A binder to this site on the probable molybdenum cofactor guanylyltransferase of Flavobacteriaceae has to solve a mixed chemical problem. Loops expose backbone groups that need hydrogen-bond partners once water is displaced, while nearby helices set hydrophobic side chains among charged ones.

The target sequence was: MNNEENITGIILAGGKSSRMGSDKGLLVYNNKTFVEHIIEAMQPLVSEIIIVSNTKDYDQFAHKRVEDIIPDSGPIAGIHTGLTHSNTPSNFVVSCDVPLINRLLLEKLSLQDKEIYDVVQFEDNGKTIPLIALYKKRCAKKCIELLDANEKRLRKLVSALEVKTISILEKERVLVANINTVDDFKVIKNAVNH

The starting nanobody was: EVQLLESGGGEVQPGGSLRLSCAASGFTLGDFRMSWYRQAPGKQREWVSEIFLDEIEGYAESVKGRFTISRDNAKNTLYLQMSSLRAEDTAVYYCAKRDKSLSSTEVDHWGQGTLVTVKP

Here is the predicted structure of the unmutated complex.
Amino acid sequence: MNNEENITGIILAGGKSSRMGSDKGLLVYNNKTFVEHIIEAMQPLVSEIIIVSNTKDYDQFAHKRVEDIIPDSGPIAGIHTGLTHSNTPSNFVVSCDVPLINRLLLEKLSLQDKEIYDVVQFEDNGKTIPLIALYKKRCAKKCIELLDANEKRLRKLVSALEVKTISILEKERVLVANINTVDDFKVIKNAVNH
Amino acid sequence: EVQLLESGGGEVQPGGSLRLSCAASGFTLGDFRMSWYRQAPGKQREWVSEIFLDEIEGYAESVKGRFTISRDNAKNTLYLQMSSLRAEDTAVYYCAKRDKSLSSTEVDHWGQGTLVTVKP
Repeated sequence: MNNEENITGIILAGGKSSRMGSDKGLLVYNNKTFVEHIIEAMQPLVSEIIIVSNTKDYDQFAHKRVEDIIPDSGPIAGIHTGLTHSNTPSNFVVSCDVPLINRLLLEKLSLQDKEIYDVVQFEDNGKTIPLIALYKKRCAKKCIELLDANEKRLRKLVSALEVKTISILEKERVLVANINTVDDFKVIKNAVNH
Repeated sequence: EVQLLESGGGEVQPGGSLRLSCAASGFTLGDFRMSWYRQAPGKQREWVSEIFLDEIEGYAESVKGRFTISRDNAKNTLYLQMSSLRAEDTAVYYCAKRDKSLSSTEVDHWGQGTLVTVKP
């Protein structure tokens, strides 16, 4: 029986395209934006991609863009918005902060998914990575409960849900690296080129 | 002491080209995120472009495809190649040394600016 194992890819691209600075998801590396790298990683695994962003600059890509329903409320709000607009039970959620993510690593999340899990996430030596993870659409209800309670900490969302956690391999650490500073990228560039 | 000195501004016809330069002193330009900003008369200063690690670039949507940022680390100099210039590109252009955080809008140091005027 072919099923509804269709998965939506949700990319949290932020939304603060401002007169005073670039949007990280639109920075170009190896002739593609950060968000395009993530799209390439997801595309073979998903039936639809949703970009969560408050700037129309992401309309240039051939994928649906949705705005945060609750602006300026952090990653829980972005997850809520993406899940609310998704039409599939299971959804990848990936931050634009992790442009080196690849298909094989994302596939590990879907292979471990079961109906009983609300979230399938990675961890590295005890540090969980909830913005490279698979979320059930039903998680949207918990997201809005926490947002209504003014809770912004993503850890509080994940701790309130049924979670499967998968350890990454040491060689995979570069793929999940957050790129937040020039120095972060410099370190990762050196690691990839060796 | 950090100094940023822009040059290369001037008057140009619509559709024309200019190349702006920013000579940096007091720091190694290649170690930092570097940006161009502009401020039209009566308007707020706005981000135009940035570069770091010589291969990571960002552009405001209004200039994408027309402007190219680059730098020469041996000369400690940042460039902005502007082409297909339009009247709305008229502004004072500023070189900026940026905070290393990619999500930050902070500017560590501003240049003095160079005026670009696109005649109607």

All structures and outcomes here were computed, and none came from an assay. Numbering is sequential along each chain, not by an antibody scheme, and mutations always refer to the binder.

In the starting model, the binder's framework residues Y37 and W47 held the target loop around M20. CDR2 covered target L27, Y29 and F185, and CDR3 ran along target I179 to D183. This design served as the current lead until a mutant outranked it.

E55L+L102F weakened predicted binding to the target. Binder E55 had formed a salt bridge with target K189, and binder L102 had rested against target I179, N180 and T181. Leucine cannot supply that charge, and phenylalanine may have been too bulky, but the mutant gave no reliable structure in which to check either idea.

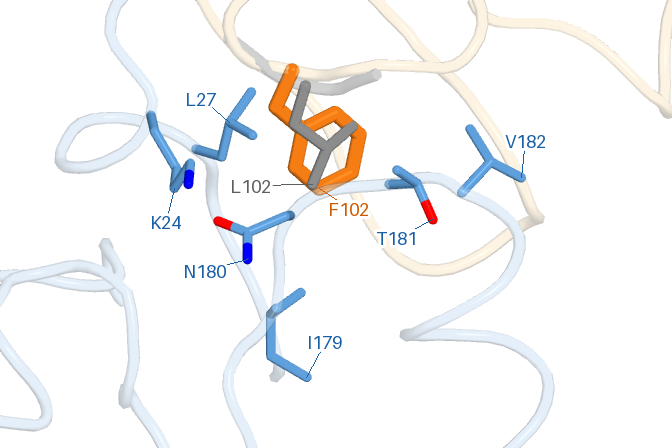
L102F is shown with the old side chain in gray, the new in orange and target residues, including I179, N180 and T181, in blue. Dashes in these pictures mark polar contacts in a single prediction; some don't hold up in repeat predictions, and the text doesn't count them.

With E50H+I56V in place, modelled binding was weaker than for the current lead. Binder E50 had hydrogen-bonded to target S22, while binder I56 had nestled among target L27, Y29 and F185. Valine, one carbon smaller, might fill that patch less well, although the mutant could not be placed with confidence.

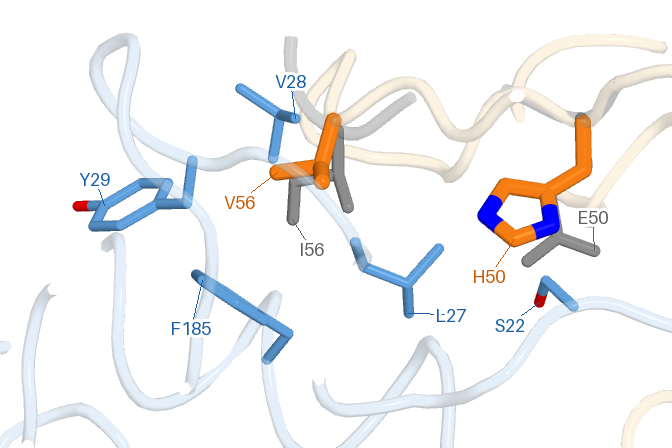
E50H+I56V is laid onto the earlier pose, beside target S22, L27, Y29 and F185.

The K100I+S103D mutant was predicted to engage the target less strongly than the current lead did. In CDR3, K100 had paired with target D183, whereas S103 had only grazed target K24 and N180. Losing the salt bridge is a plausible cost, but the new binding geometry was uncertain.

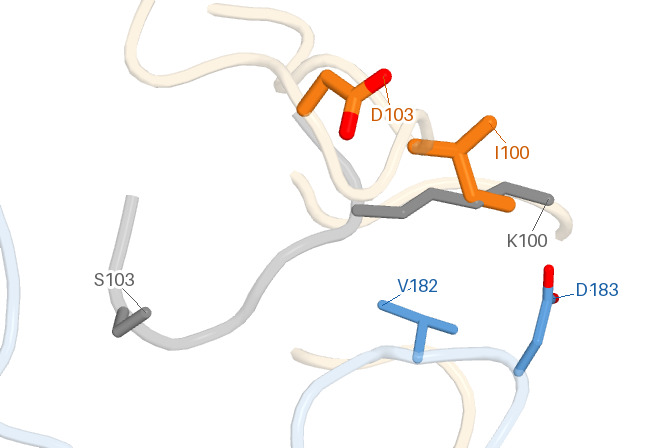
K100I+S103D is superimposed on the earlier pose, near target V182 and D183.

F52I+S103D greatly strengthened predicted binding, and this mutant became the current lead. In CDR2, F52 had touched target L27, V182 and F185; the smaller isoleucine kept only V182. Nearby, binder E55 gained target F185 and binder I56 gained target F34, suggesting that the loop settled differently, though binder E50 lost target S22. Binder D103 formed a salt bridge with target K24 despite lying near the like-charged target D97. S103D had now appeared in both a losing and a winning pair, a reminder that a pair's result cannot be assigned to one member.

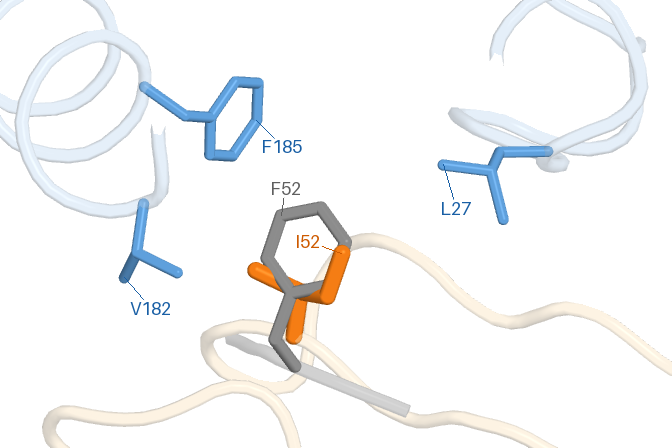
F52I is shown against target L27, V182 and F185.

With R33K+L102I in place, computed binding was far weaker than for the current lead. R33 in CDR1 had leaned on target V182, which lysine hardly reached. Binder I102 kept leucine's partners, including the backbone hydrogen bond with target N180. These modest contact changes do not explain so large a drop.

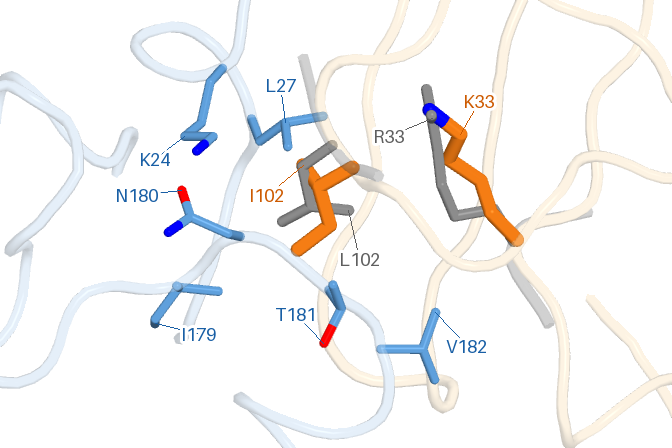
R33K+L102I is shown with target K24, N180, T181 and V182.

The R33M+L102Q mutant was predicted to bind far less strongly than the current lead did, and no dependable pose emerged. It removed the charge at binder position 33, beside target V182, and put a polar amide where leucine had lain along target I179 to T181. Burying an amide without partners is costly, which may have contributed.

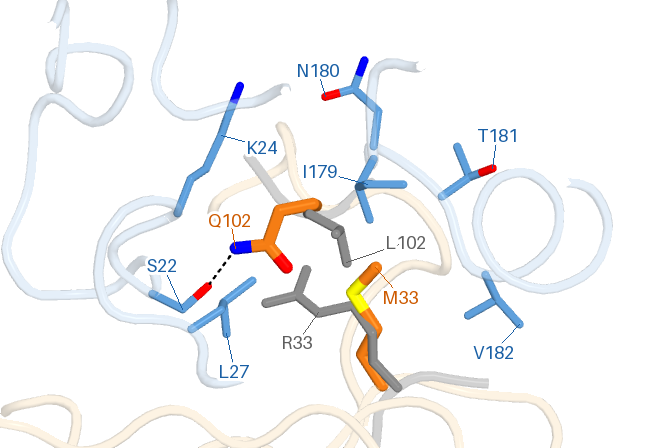
R33M+L102Q is shown near target K24 and I179 to V182.

F32I+E50L sharply weakened modelled binding. Neither position had offered much: binder F32 had skimmed target V182, a contact isoleucine lost, and binder position 50 only brushed target L27 before and after. However, framework Y37 lost both its hydrogen bond and its packing with target M20, so the damage may have been indirect.

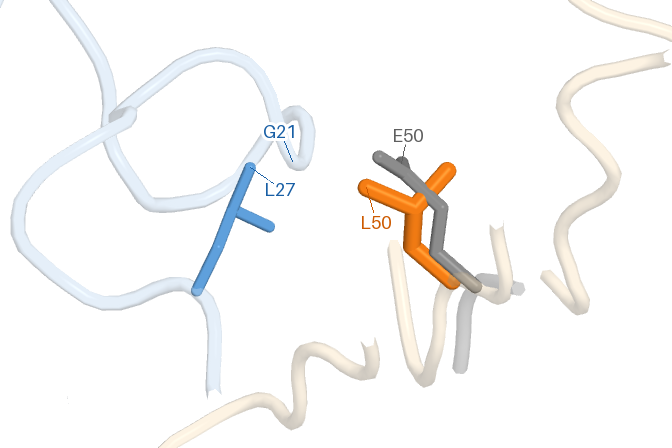
E50L is shown beside target G21 and L27.

With G30D+E57Y in place, predicted binding was stronger than for the current lead, and both mutations were carried forward. In CDR1, G30 had made no lasting contact, whereas the backbone of D30 hydrogen-bonded to target K186. In CDR2, Y57 kept the existing backbone bond with target V28. An acidic residue near a lysine may help, but neither mutation was tested alone.

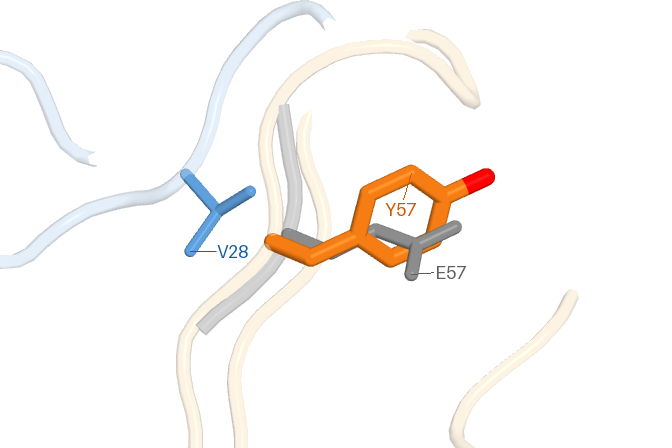
E57Y is shown next to target V28.

The I56N+D103Y mutant engaged the target far less strongly than the current lead in the calculations. Binder N56 gained a hydrogen bond to the backbone of target V28 but gave up target Y29 and F34. Binder Y103 exchanged the salt bridge for hydrogen bonds to target K24 and D97. The added bonds apparently did not repay the lost hydrophobic contact and charge pairing.

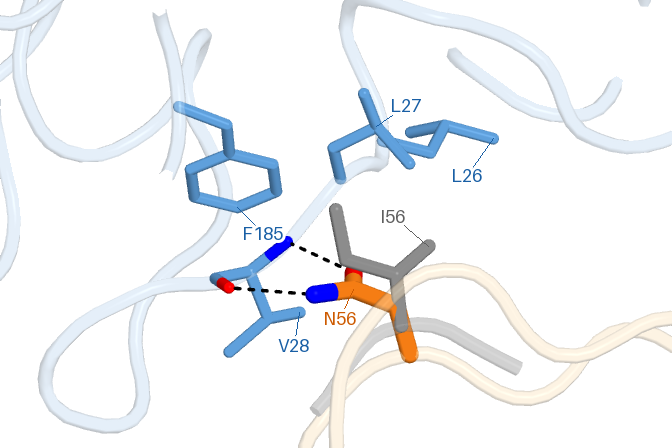
I56N is shown near target L27, V28 and F185, with the old binder laid onto the new pose.

E50Y+S101G greatly weakened predicted binding. Binder Y50 pressed more fully against target L27, and G101, like the serine it replaced, stayed at the fringe of target N180 and T181. Meanwhile, framework Y37 lost its packing with target M20, and framework Q44 its hydrogen bond to target R19. The larger ring may have displaced the framework, or glycine may have loosened CDR3.

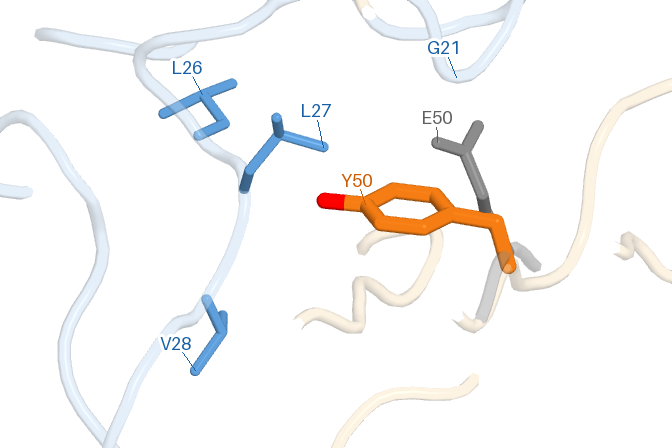
E50Y is shown with target G21, L26, L27 and V28.

With I56F+Y57E in place, expected binding was far weaker than for the current lead. Binder F56 retained target Y29 and F185 but lost L27 and F34, and the restored glutamate at binder position 57 lacked the backbone bond to target V28. Glutamate had made that bond in earlier designs, so the phenyl ring may have pushed this stretch out of alignment.

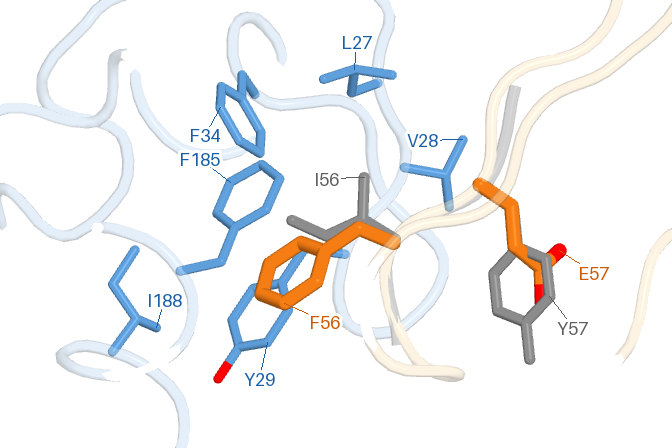
I56F+Y57E is shown among target L27, V28, Y29, F34 and F185.

The L53Y+T105Y mutant was predicted to engage the target more strongly than the current lead did, and replaced it. In CDR2, Y53 kept leucine's contacts with target F185 and K186 and added V182 and K189. In CDR3, T105 had lain against target M20 alone; tyrosine also reached target S18 and G21 and hydrogen-bonded to the backbone of target K16. Both sites seemed to have room for a broad ring with a polar tip.

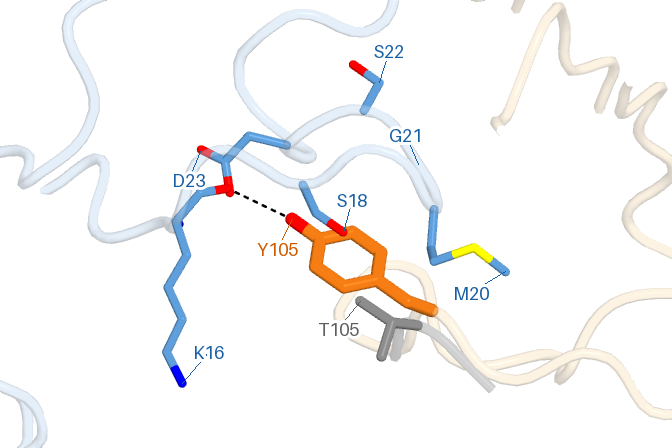
T105Y is shown along target K16, S18, M20 and G21.

E55D+Y57T weakened computed binding. Binder E55 had contacted target Y29 and F185 while pairing with target K189. Aspartate lost all of these, probably because it is one methylene shorter, and binder D54 took over the salt bridge. Binder T57 preserved the backbone bond with target V28.

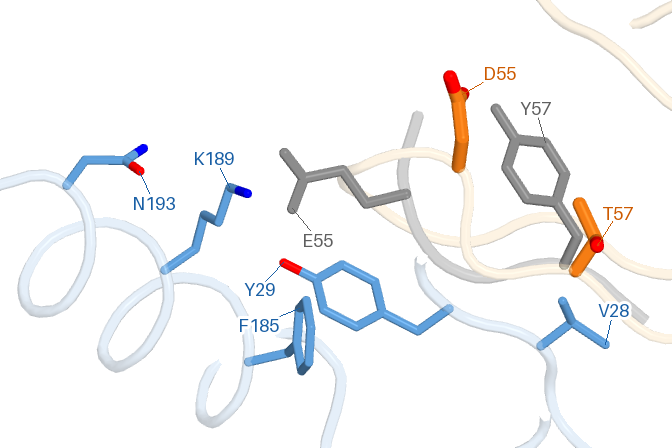
E55D+Y57T is shown with target V28, Y29, F185 and K189.

With I56R+Y105L in place, modelled binding was weaker than for the current lead. Binder R56 made no stable contact, consistent with a charged group avoiding the hydrophobic patch that isoleucine had filled. Binder L105 touched target K16 and M20 but had no hydroxyl for hydrogen bonding.

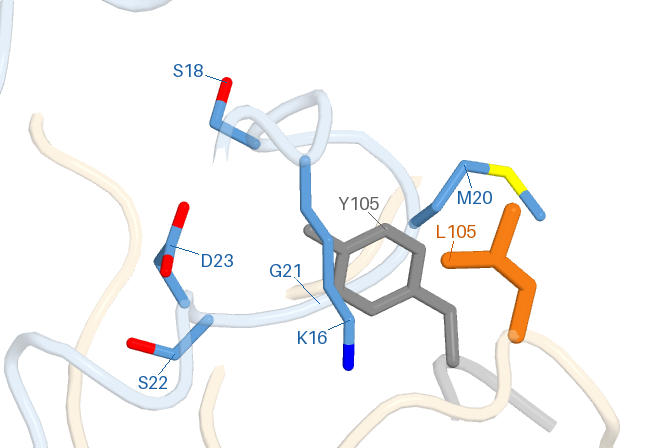
Y105L is shown beside target K16, S18, M20 and G21.

The Y57W+L102R mutant was predicted to bind far less strongly than the current lead did. Binder Y57 had bonded through its backbone to target V28, and binder L102 had sat among target K24, L27, F34 and N180 to V182. Arginine would bring positive charge into that partly hydrophobic site beside a lysine, but without a trustworthy pose this remains an inference.

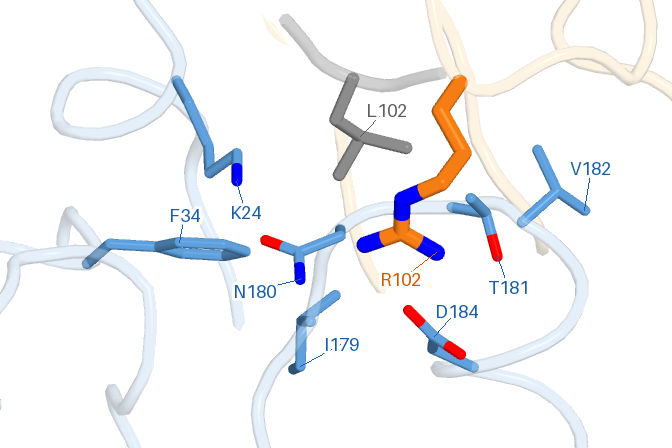
L102R is laid onto the earlier pose, near target K24, F34 and N180.

The best design overall carried F52I+S103D, G30D+E57Y and L53Y+T105Y. It ranked far above the start in predicted binding, and its interface was modelled with confidence.

Its sequence was: EVQLLESGGGEVQPGGSLRLSCAASGFTLDDFRMSWYRQAPGKQREWVSEIIYDEIYGYAESVKGRFTISRDNAKNTLYLQMSSLRAEDTAVYYCAKRDKSLDSYEVDHWGQGTLVTVKP

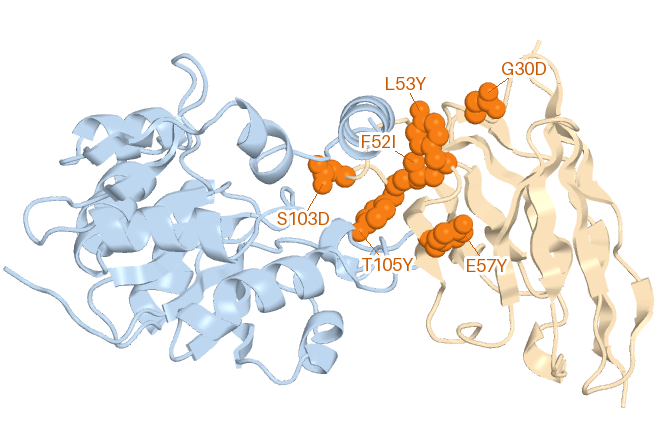
The final complex is shown with the target in pale blue, the binder in pale orange and side chains that differ from the start as orange spheres.

Because mutations came in pairs, preferences at single positions remain inferences. The predictions favored aliphatic side chains against the target's hydrophobic surface: binder I56 against L27, Y29, F34 and F185, binder I52 against V182, and binder L102 beside N180. They favored tyrosines at binder positions 53 and 105, and charges that reach their partners, with binder E55, K100 and D103 meeting target K189, D183 and K24, respectively. The top design also carried D30, kept backbone hydrogen bonds at positions 57, 100 and 102, and held target R19 and M20 through its framework, including Y37 and W47. The predictions disfavored every pair that replaced binder I56 or L102, even with another hydrophobic residue, as well as those that altered binder R33, E50 or E55.